Client: The target is the YopX protein domain-containing protein from Mitsuokella.

Target sequence: MSKYEKMAKYLGVEMNAPFNVKAATGYIFGCPYRVTENGIYDRSGNRAQLNELGAMFSGTTKIVPCENKREAMHMGDIFYYIDIDGNIKYGYWMNECKHLGIFGNVFKNKDEAREYSNKIQVILNNRK

Starting minibinder: NSKEAELAELIEELDFRLDIVAEMIERYQELKKNPGANPAELEVLLSIIKTAIADVIAVAQKIEEEIKKIEAEQ

Co-folded model of the target and the binder:
């Protein structure tokens, strides 16, 4: 068993499967991470930073497998998002895009993006 | 027996904790090669490694205690 396989086992995750690191306070460190044969990587394809390693192996954080594939974006993936006017735009995922994922305004499916754009408009237009 | 099983679990934990320290040292060495590395940031990162090393030491001490218990039973 390689050291990265041992790390995945300790974290309770499958190799190459995305996961989040959640503090006891509910704060979610960068996301998602995955353990590969070559290292532990973040969403952008960079190796997890030393403070992120400290967090995930501290014994004080919760390791949460990522069930929603929208958080598992890789460099060059096509993604859709809702722009400021409510229109559906697309792009190619890059390291600079990772902040969009924090708000969840990243979709792998155009129709899903449109559905949520409509829901958001209803919610905001009818708020009290 | 249960004492030997506990010792084996501690040895496995030690091996794992050493792997964590090795990964952290590798990350630190890569960051140190960056010509724009902030010395204050590097010092904070070293403190994280120091904590991981303290965890290794704690496990090693538990192993020593368990070995002494086993030797006392023989």
């Amino acid at each position: 068993m390689s050291k990265y396989e041992k790390m995945a086992k300790y974290l309770g995750v499958e190799m190459n499967a995305p996961f989040n690191v959640k503090a006891a306070t509910g704060y979610i460190f960068g996301c998602p991470y995955r353990v590969t044969e070559n290292g532990i990587y973040d969403r952008s394809g960079n190796r997890a930073q030393l403070n992120e390693l400290g967090a995930m192996f501290s014994g004080t954080t919760k390791i949460v497998p990522c069930e929603n594939k929208r958080e598992a974006m890789h460099m060059g993936d096509i993604f859709y998002y809702i722009d400021i006017d409510g229109n559906i735009k697309y792009g190619y995922w890059m390291n600079e895009c990772k902040h969009l994922g924090i708000f969840g305004n990243v979709f792998k499916n155009k129709d899903e993006a449109r559905e949520y754009s409509n829901k958001i408009q209803v919610i905001l237009n009818n708020r009290k | 027996n249960s004492k030997e099983a506990e010792l084996a679990e501690l040895i496995e934990e030690l091996d794992f904790r050493l792997d964590i320290v090795a990964e952290m040292i590798e990350r630190y060495q890569e960051l140190k090669k960056n010509p724009g590395a902030n010395p204050a940031e590097l010092e904070v990162l070293l403190s994280i490694i120091k904590t991981a090393i303290a965890d290794v030491i704690a496990v090693a001490q538990k192993i020593e205690e368990e070995i002494k218990k086993i030797e006392a039973e023989q």

Consultant: Every structure and binding outcome here is a computed prediction, and none is measured.

Client: Do the binder substitutions Y28→T and I49→W give stronger binding than the starting design?

Consultant: No, predicted binding weakens. Originally, I49 rests against the target's L50 and Y28 just grazes it. The variant cannot be placed reliably on the target, so crowding by the bulky tryptophan is only a guess. The starting design stays.

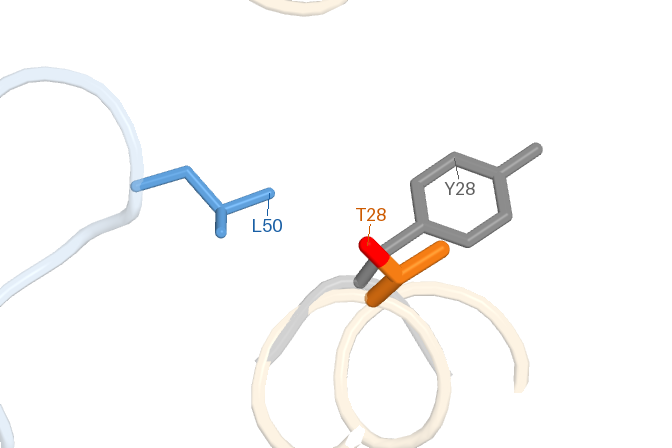
Y28→T near the target's L50, with the old side chain gray, the new one orange and the target blue. These views use one predicted model apiece and draw its polar contacts as dashes; some don't hold up in repeat predictions, and the text doesn't count them.

Client: True or false: F16→V with L45→N changes binding very little.

Consultant: False; modelled binding improves, and both are kept. On helix 1, V16 retains phenylalanine's contacts with the target's K6, M7 and Y10 but no longer reaches F57. On helix 2, N45 meets the target's L50, as leucine does. A smaller side chain may sit more comfortably at 16, though either substitution could be responsible.

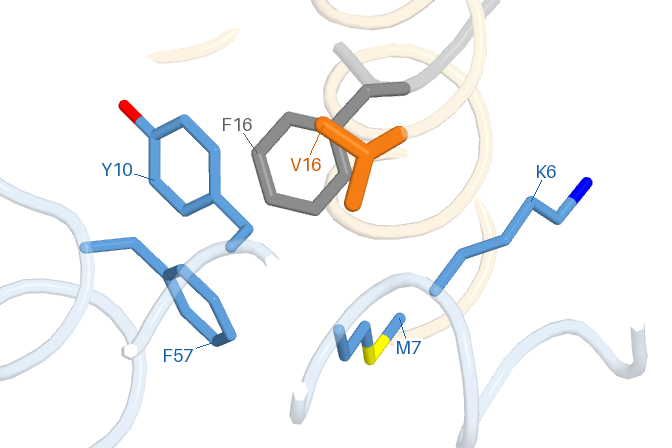
F16→V with the target's K6, M7, Y10 and F57.

Client: How do E13→F, V16→I and E23→M look for binding?

Consultant: Poor; predicted binding deteriorates, so none is kept. F13 settles against the target's Y10, while I16 loses the target's M7. M23 trades salt bridges to the target's K3 and R47, and a hydrogen bond to Y4, for nonpolar contact with M7 and L53. Polar contacts also come and go elsewhere, obscuring the cause.

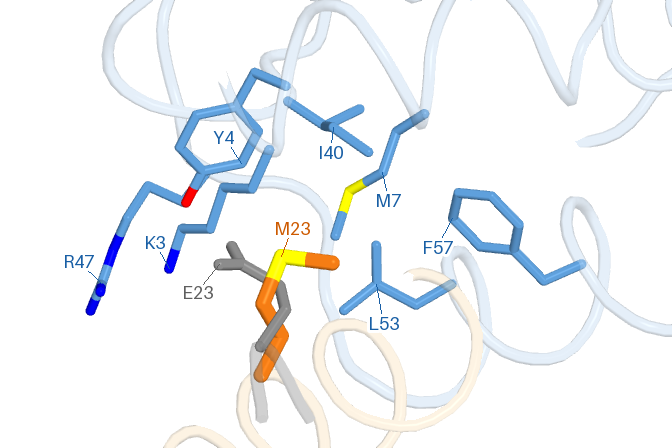
E23→M among target residues including K3, Y4, M7, R47 and L53.

Client: How does I20→V change affinity?

Consultant: It is predicted to raise it, giving the best design so far. Valine, one carbon smaller, leaves the target's M7 but still touches F57. Meanwhile, the binder's E13 meets the target's Y10, and the target's F57 gains packing from V16 and a hydrogen bond to its backbone from R17. Trimming this side chain may let its neighbours settle closer.

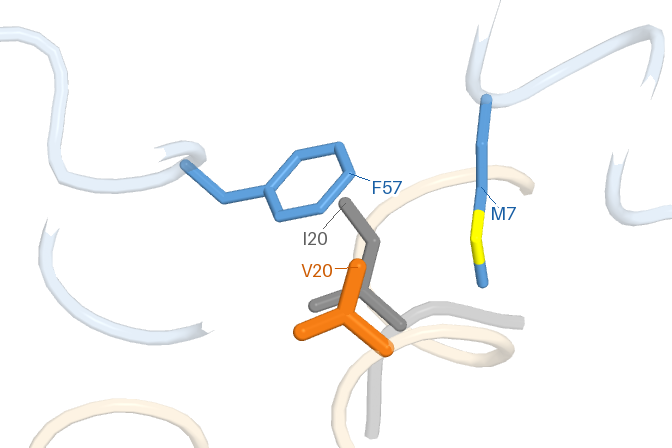
I20→V beside the target's M7 and F57.

Client: Is M24→F with E30→S good or bad news for binding?

Consultant: Bad news: computed binding is far weaker, and both are dropped. F24 keeps methionine's contacts with the target's L50 and L53 and adds G54, but the binder's I49 comes away from L50. S30 gives up a salt bridge to the target's R47. A rigid ring may fit less well than flexible methionine, and the lost charge may also matter.

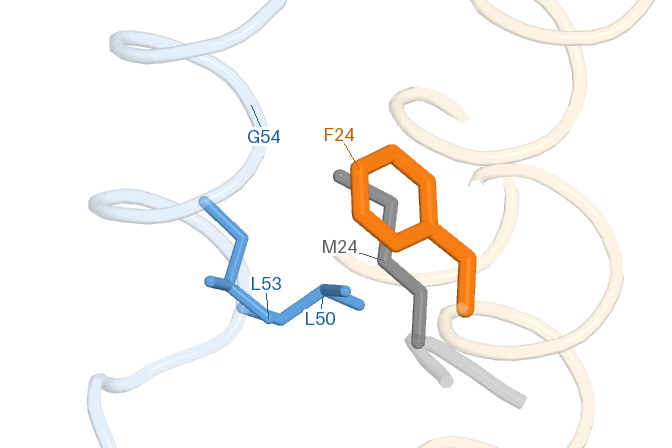
M24→F with the target's L50, L53 and G54.

Client: Is the interaction likely to be reinforced by E30→K and N45→I?

Consultant: No, the prediction is that they undermine it, so neither stays. Lysine removes the salt bridge to the target's R47, which is itself positive. I45 touches the target's L50 just as asparagine does, while the binder's I49 loses that contact. Either loss could contribute.

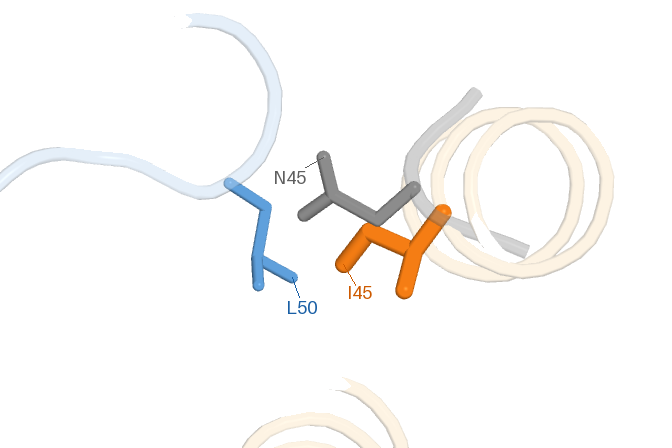
N45→I beside the target's L50.

Client: Do V16→D and M24→W bring stronger binding than the best design so far?

Consultant: No, predicted binding weakens greatly, and both are discarded. No dependable bound arrangement emerges, so the new contacts are unknown. Aspartate would put charge where valine nestles against the target's M7, Y10 and F57, and tryptophan may be too large for methionine's place on the target's L50 and L53.

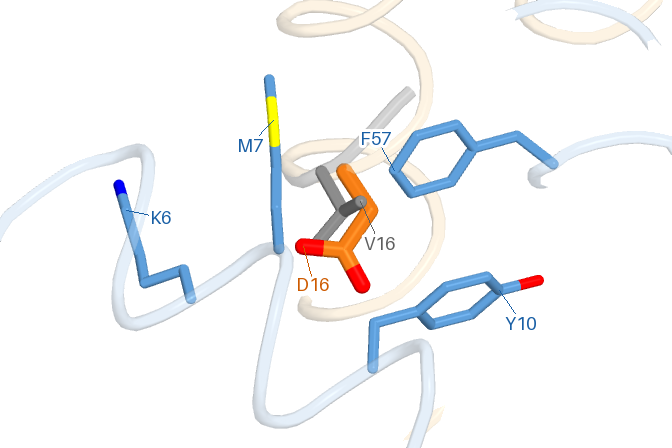
V16→D, overlaid on the earlier design's pose, with the target's K6, M7, Y10 and F57.

Client: True or false: R27→Q makes little difference to binding.

Consultant: True, as modelled, so R27 stays at this step. Arginine leans on the target's L50. Glutamine touches both Q49 and L50 there and hydrogen-bonds to the backbone of A48 and L50. The new bonds may merely repay the cost of taking those polar groups out of water.

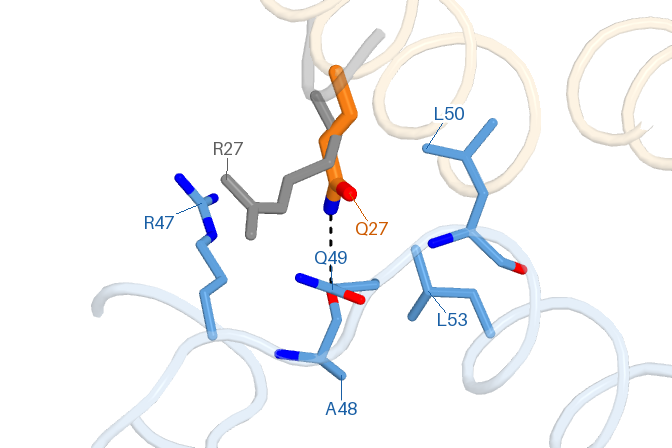
R27→Q with the target's R47, A48, Q49, L50 and L53.

Client: How does E23→P with Y28→F look?

Consultant: Poor; expected binding declines, and neither is kept. P23 still touches the target's L53 but loses glutamate's links to K3, Y4 and R47, and proline may distort the helix. F28, like tyrosine, only brushes the target's L50. The binder's V20 gains contact with the target's M7, apparently without making up the difference.

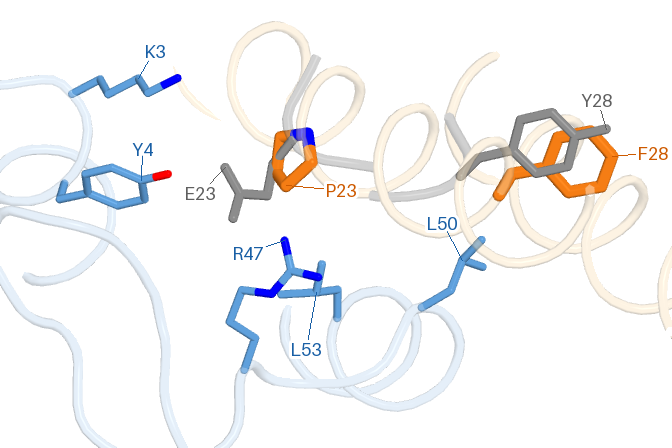
E23→P and Y28→F with the target's K3, Y4, R47, L50 and L53.

Client: What do V20→M and E30→D do to affinity?

Consultant: They lower predicted affinity and are set aside. M20 touches the target's F57 as valine does, with no new partner for its extra length. D30 keeps the negative charge but loses the bridge to the target's R47, perhaps because it is too short. The binder's R27 also slips off the target's L50.

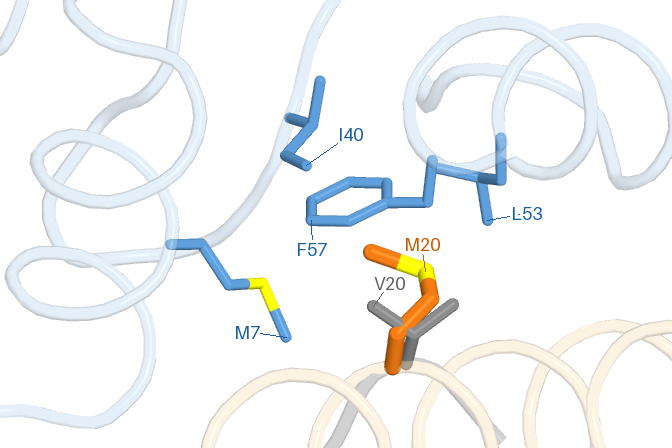
V20→M with the target's M7, I40, L53 and F57.

Client: Is A52→H good or bad news?

Consultant: Good news: computed binding improves, and H52 carries forward. Alanine at this helix 2 position makes no lasting contact. Histidine lies against the target's G54 and F57 and hydrogen-bonds to the G54 backbone, which is probably accessible because glycine has no side chain. The binder's V20 also gains the target's M7, although D19 loses its salt bridge to the target's K6.

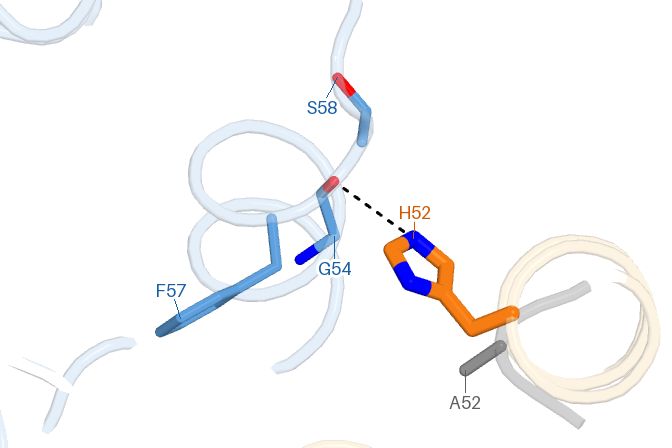
A52→H with the target's G54, F57 and S58.

Client: Are E12→L and E23→I likely to reinforce the interaction?

Consultant: Yes, it is predicted to strengthen, and both are kept. Where E12 hardly reaches the target's K9, L12 lies along K6 and K9, whose long carbon stems can suit leucine. I23 packs against the target's Y4 and M7, giving up L53 and glutamate's polar bonds, and the binder's E26 loses its bridge to the target's R47. Nonpolar packing seems to outweigh those losses, though neither substitution is tested alone.

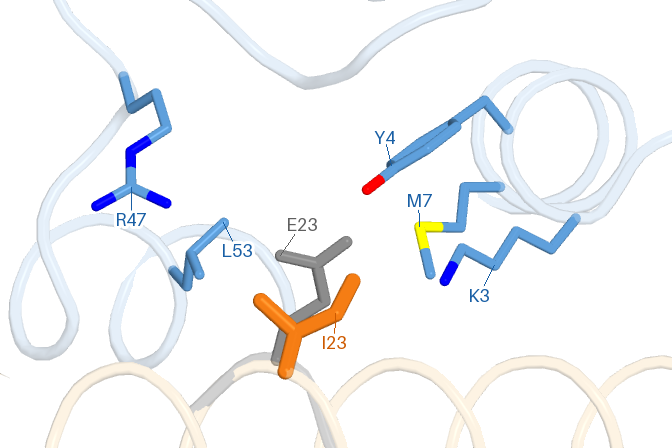
E23→I with the target's K3, Y4, M7, R47 and L53.

Client: Do R17→P and R27→F give stronger binding than the best design so far?

Consultant: No, modelled binding falls sharply, so neither stays. The variant has no trustworthy placement on the target. Proline cannot reproduce R17's hydrogen bonds to the target's Y10 and F57 backbone, and may kink helix 1. Phenylalanine likewise cannot replace R27's bond to the target's A48 backbone.

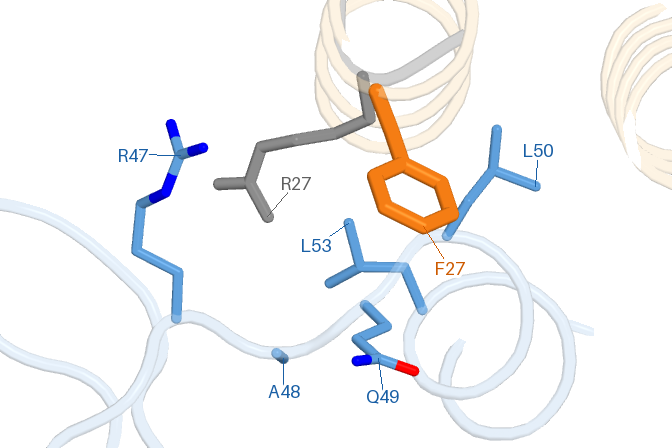
R27→F, overlaid on the earlier design's pose, with the target's R47, A48, Q49, L50 and L53.

Client: True or false: L18→I, R27→Q and L46→M together change binding very little.

Consultant: False; predicted binding improves, and all three carry forward. Q27 removes a positive charge now close to the target's R47, keeps the bond to its A48 backbone, and adds one to L50's backbone along with packing on Q49. Positions 18 and 46 make no steady contact before or after. Relief of repulsion is plausible, but R27→Q alone is neutral in the earlier step, so it cannot take sole credit.

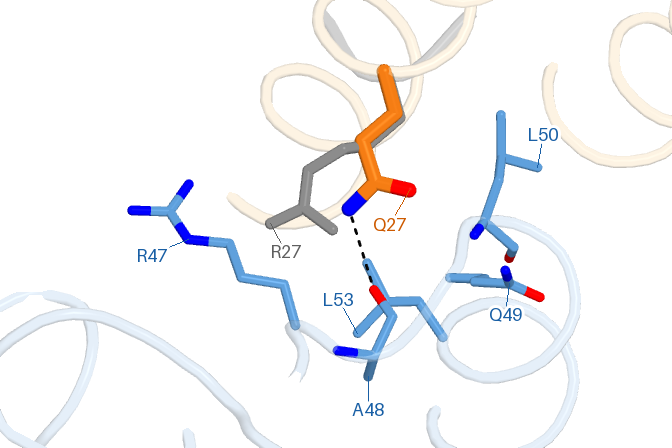
R27→Q beside the target's R47, A48, Q49, L50 and L53.

Client: How does K33→N look for binding?

Consultant: Unremarkable, with expected binding about the same, so K33 stays. Neither side chain engages the target steadily.

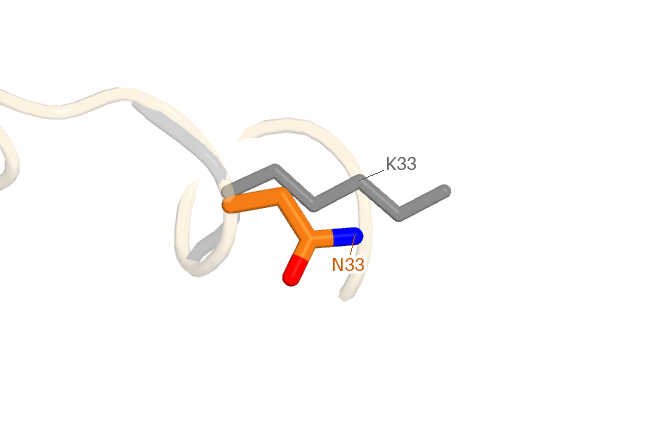
K33→N, with no target residue near enough to draw.

Client: How does E9→P change affinity?

Consultant: Predicted affinity hardly moves, and E9 stays. Neither residue has a lasting target contact. Proline may be tolerated because it comes early in helix 1, ahead of the binding stretch.

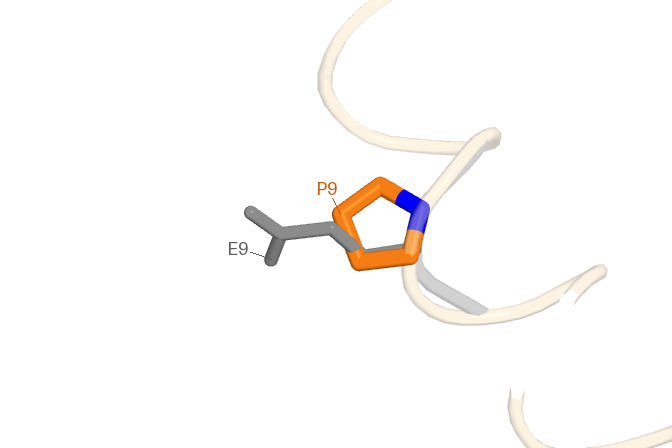
E9→P, with no target residue close enough to show.

Client: Is D15→E with M24→Q good or bad news?

Consultant: Bad news: modelled binding weakens, and neither is kept. E15 preserves the salt bridge to the target's K6. Q24 still touches the target's L50 and L53 and adds a hydrogen bond to L50's backbone, while the binder's I23 gains L53. These contacts do not explain the decline, though burying a polar amide between leucines may be costly.

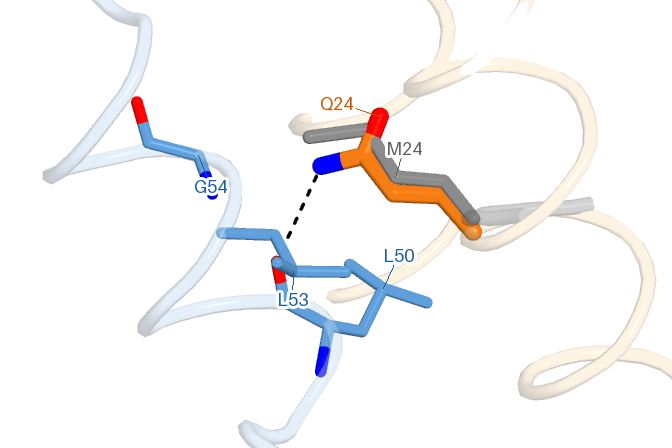
M24→Q with the target's L50, L53 and G54.

Client: Which design is best overall?

Consultant: The one carrying E12→L, F16→V, L18→I, I20→V, E23→I, R27→Q, L45→N, L46→M and A52→H. It is predicted to bind far better than the start, with a confidently modelled interface.

Final sequence: NSKEAELAELILELDVRIDVVAIMIEQYQELKKNPGANPAELEVNMSIIKTHIADVIAVAQKIEEEIKKIEAEQ

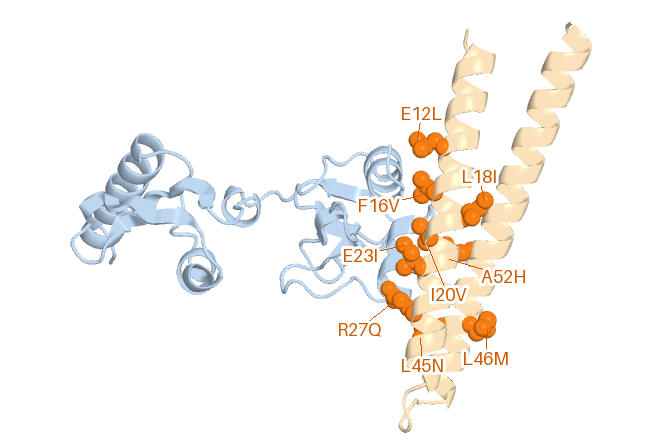
The final complex, with the target pale blue, the binder pale orange and side chains that differ from the start as orange spheres.

Client: What does this target want from a binder?

Consultant: The predictions favor modestly sized nonpolar side chains along helix 1: V16, V20 and I23 over the target's Y4, M7, Y10 and F57 patch, L12 along its K6 and K9, and flexible M24 on its L50 and L53. Polar groups border these, with D15 pairing with the target's K6, and R17 and Q27 bonding to its backbone. On helix 2, N45, I48 and I49 gather around the target's L50, and H52 offers a hydrogen-bonding ring to its G54. Only I20→V and A52→H show predicted gains in isolation.

The predictions lean against aromatic or polar replacements at 24, charge at 16, longer side chains at 20, tryptophan at 49, loss of glutamate at 30 and proline within the binding stretch. Most of these warnings rest on combined substitutions, so the blame on any single one is tentative.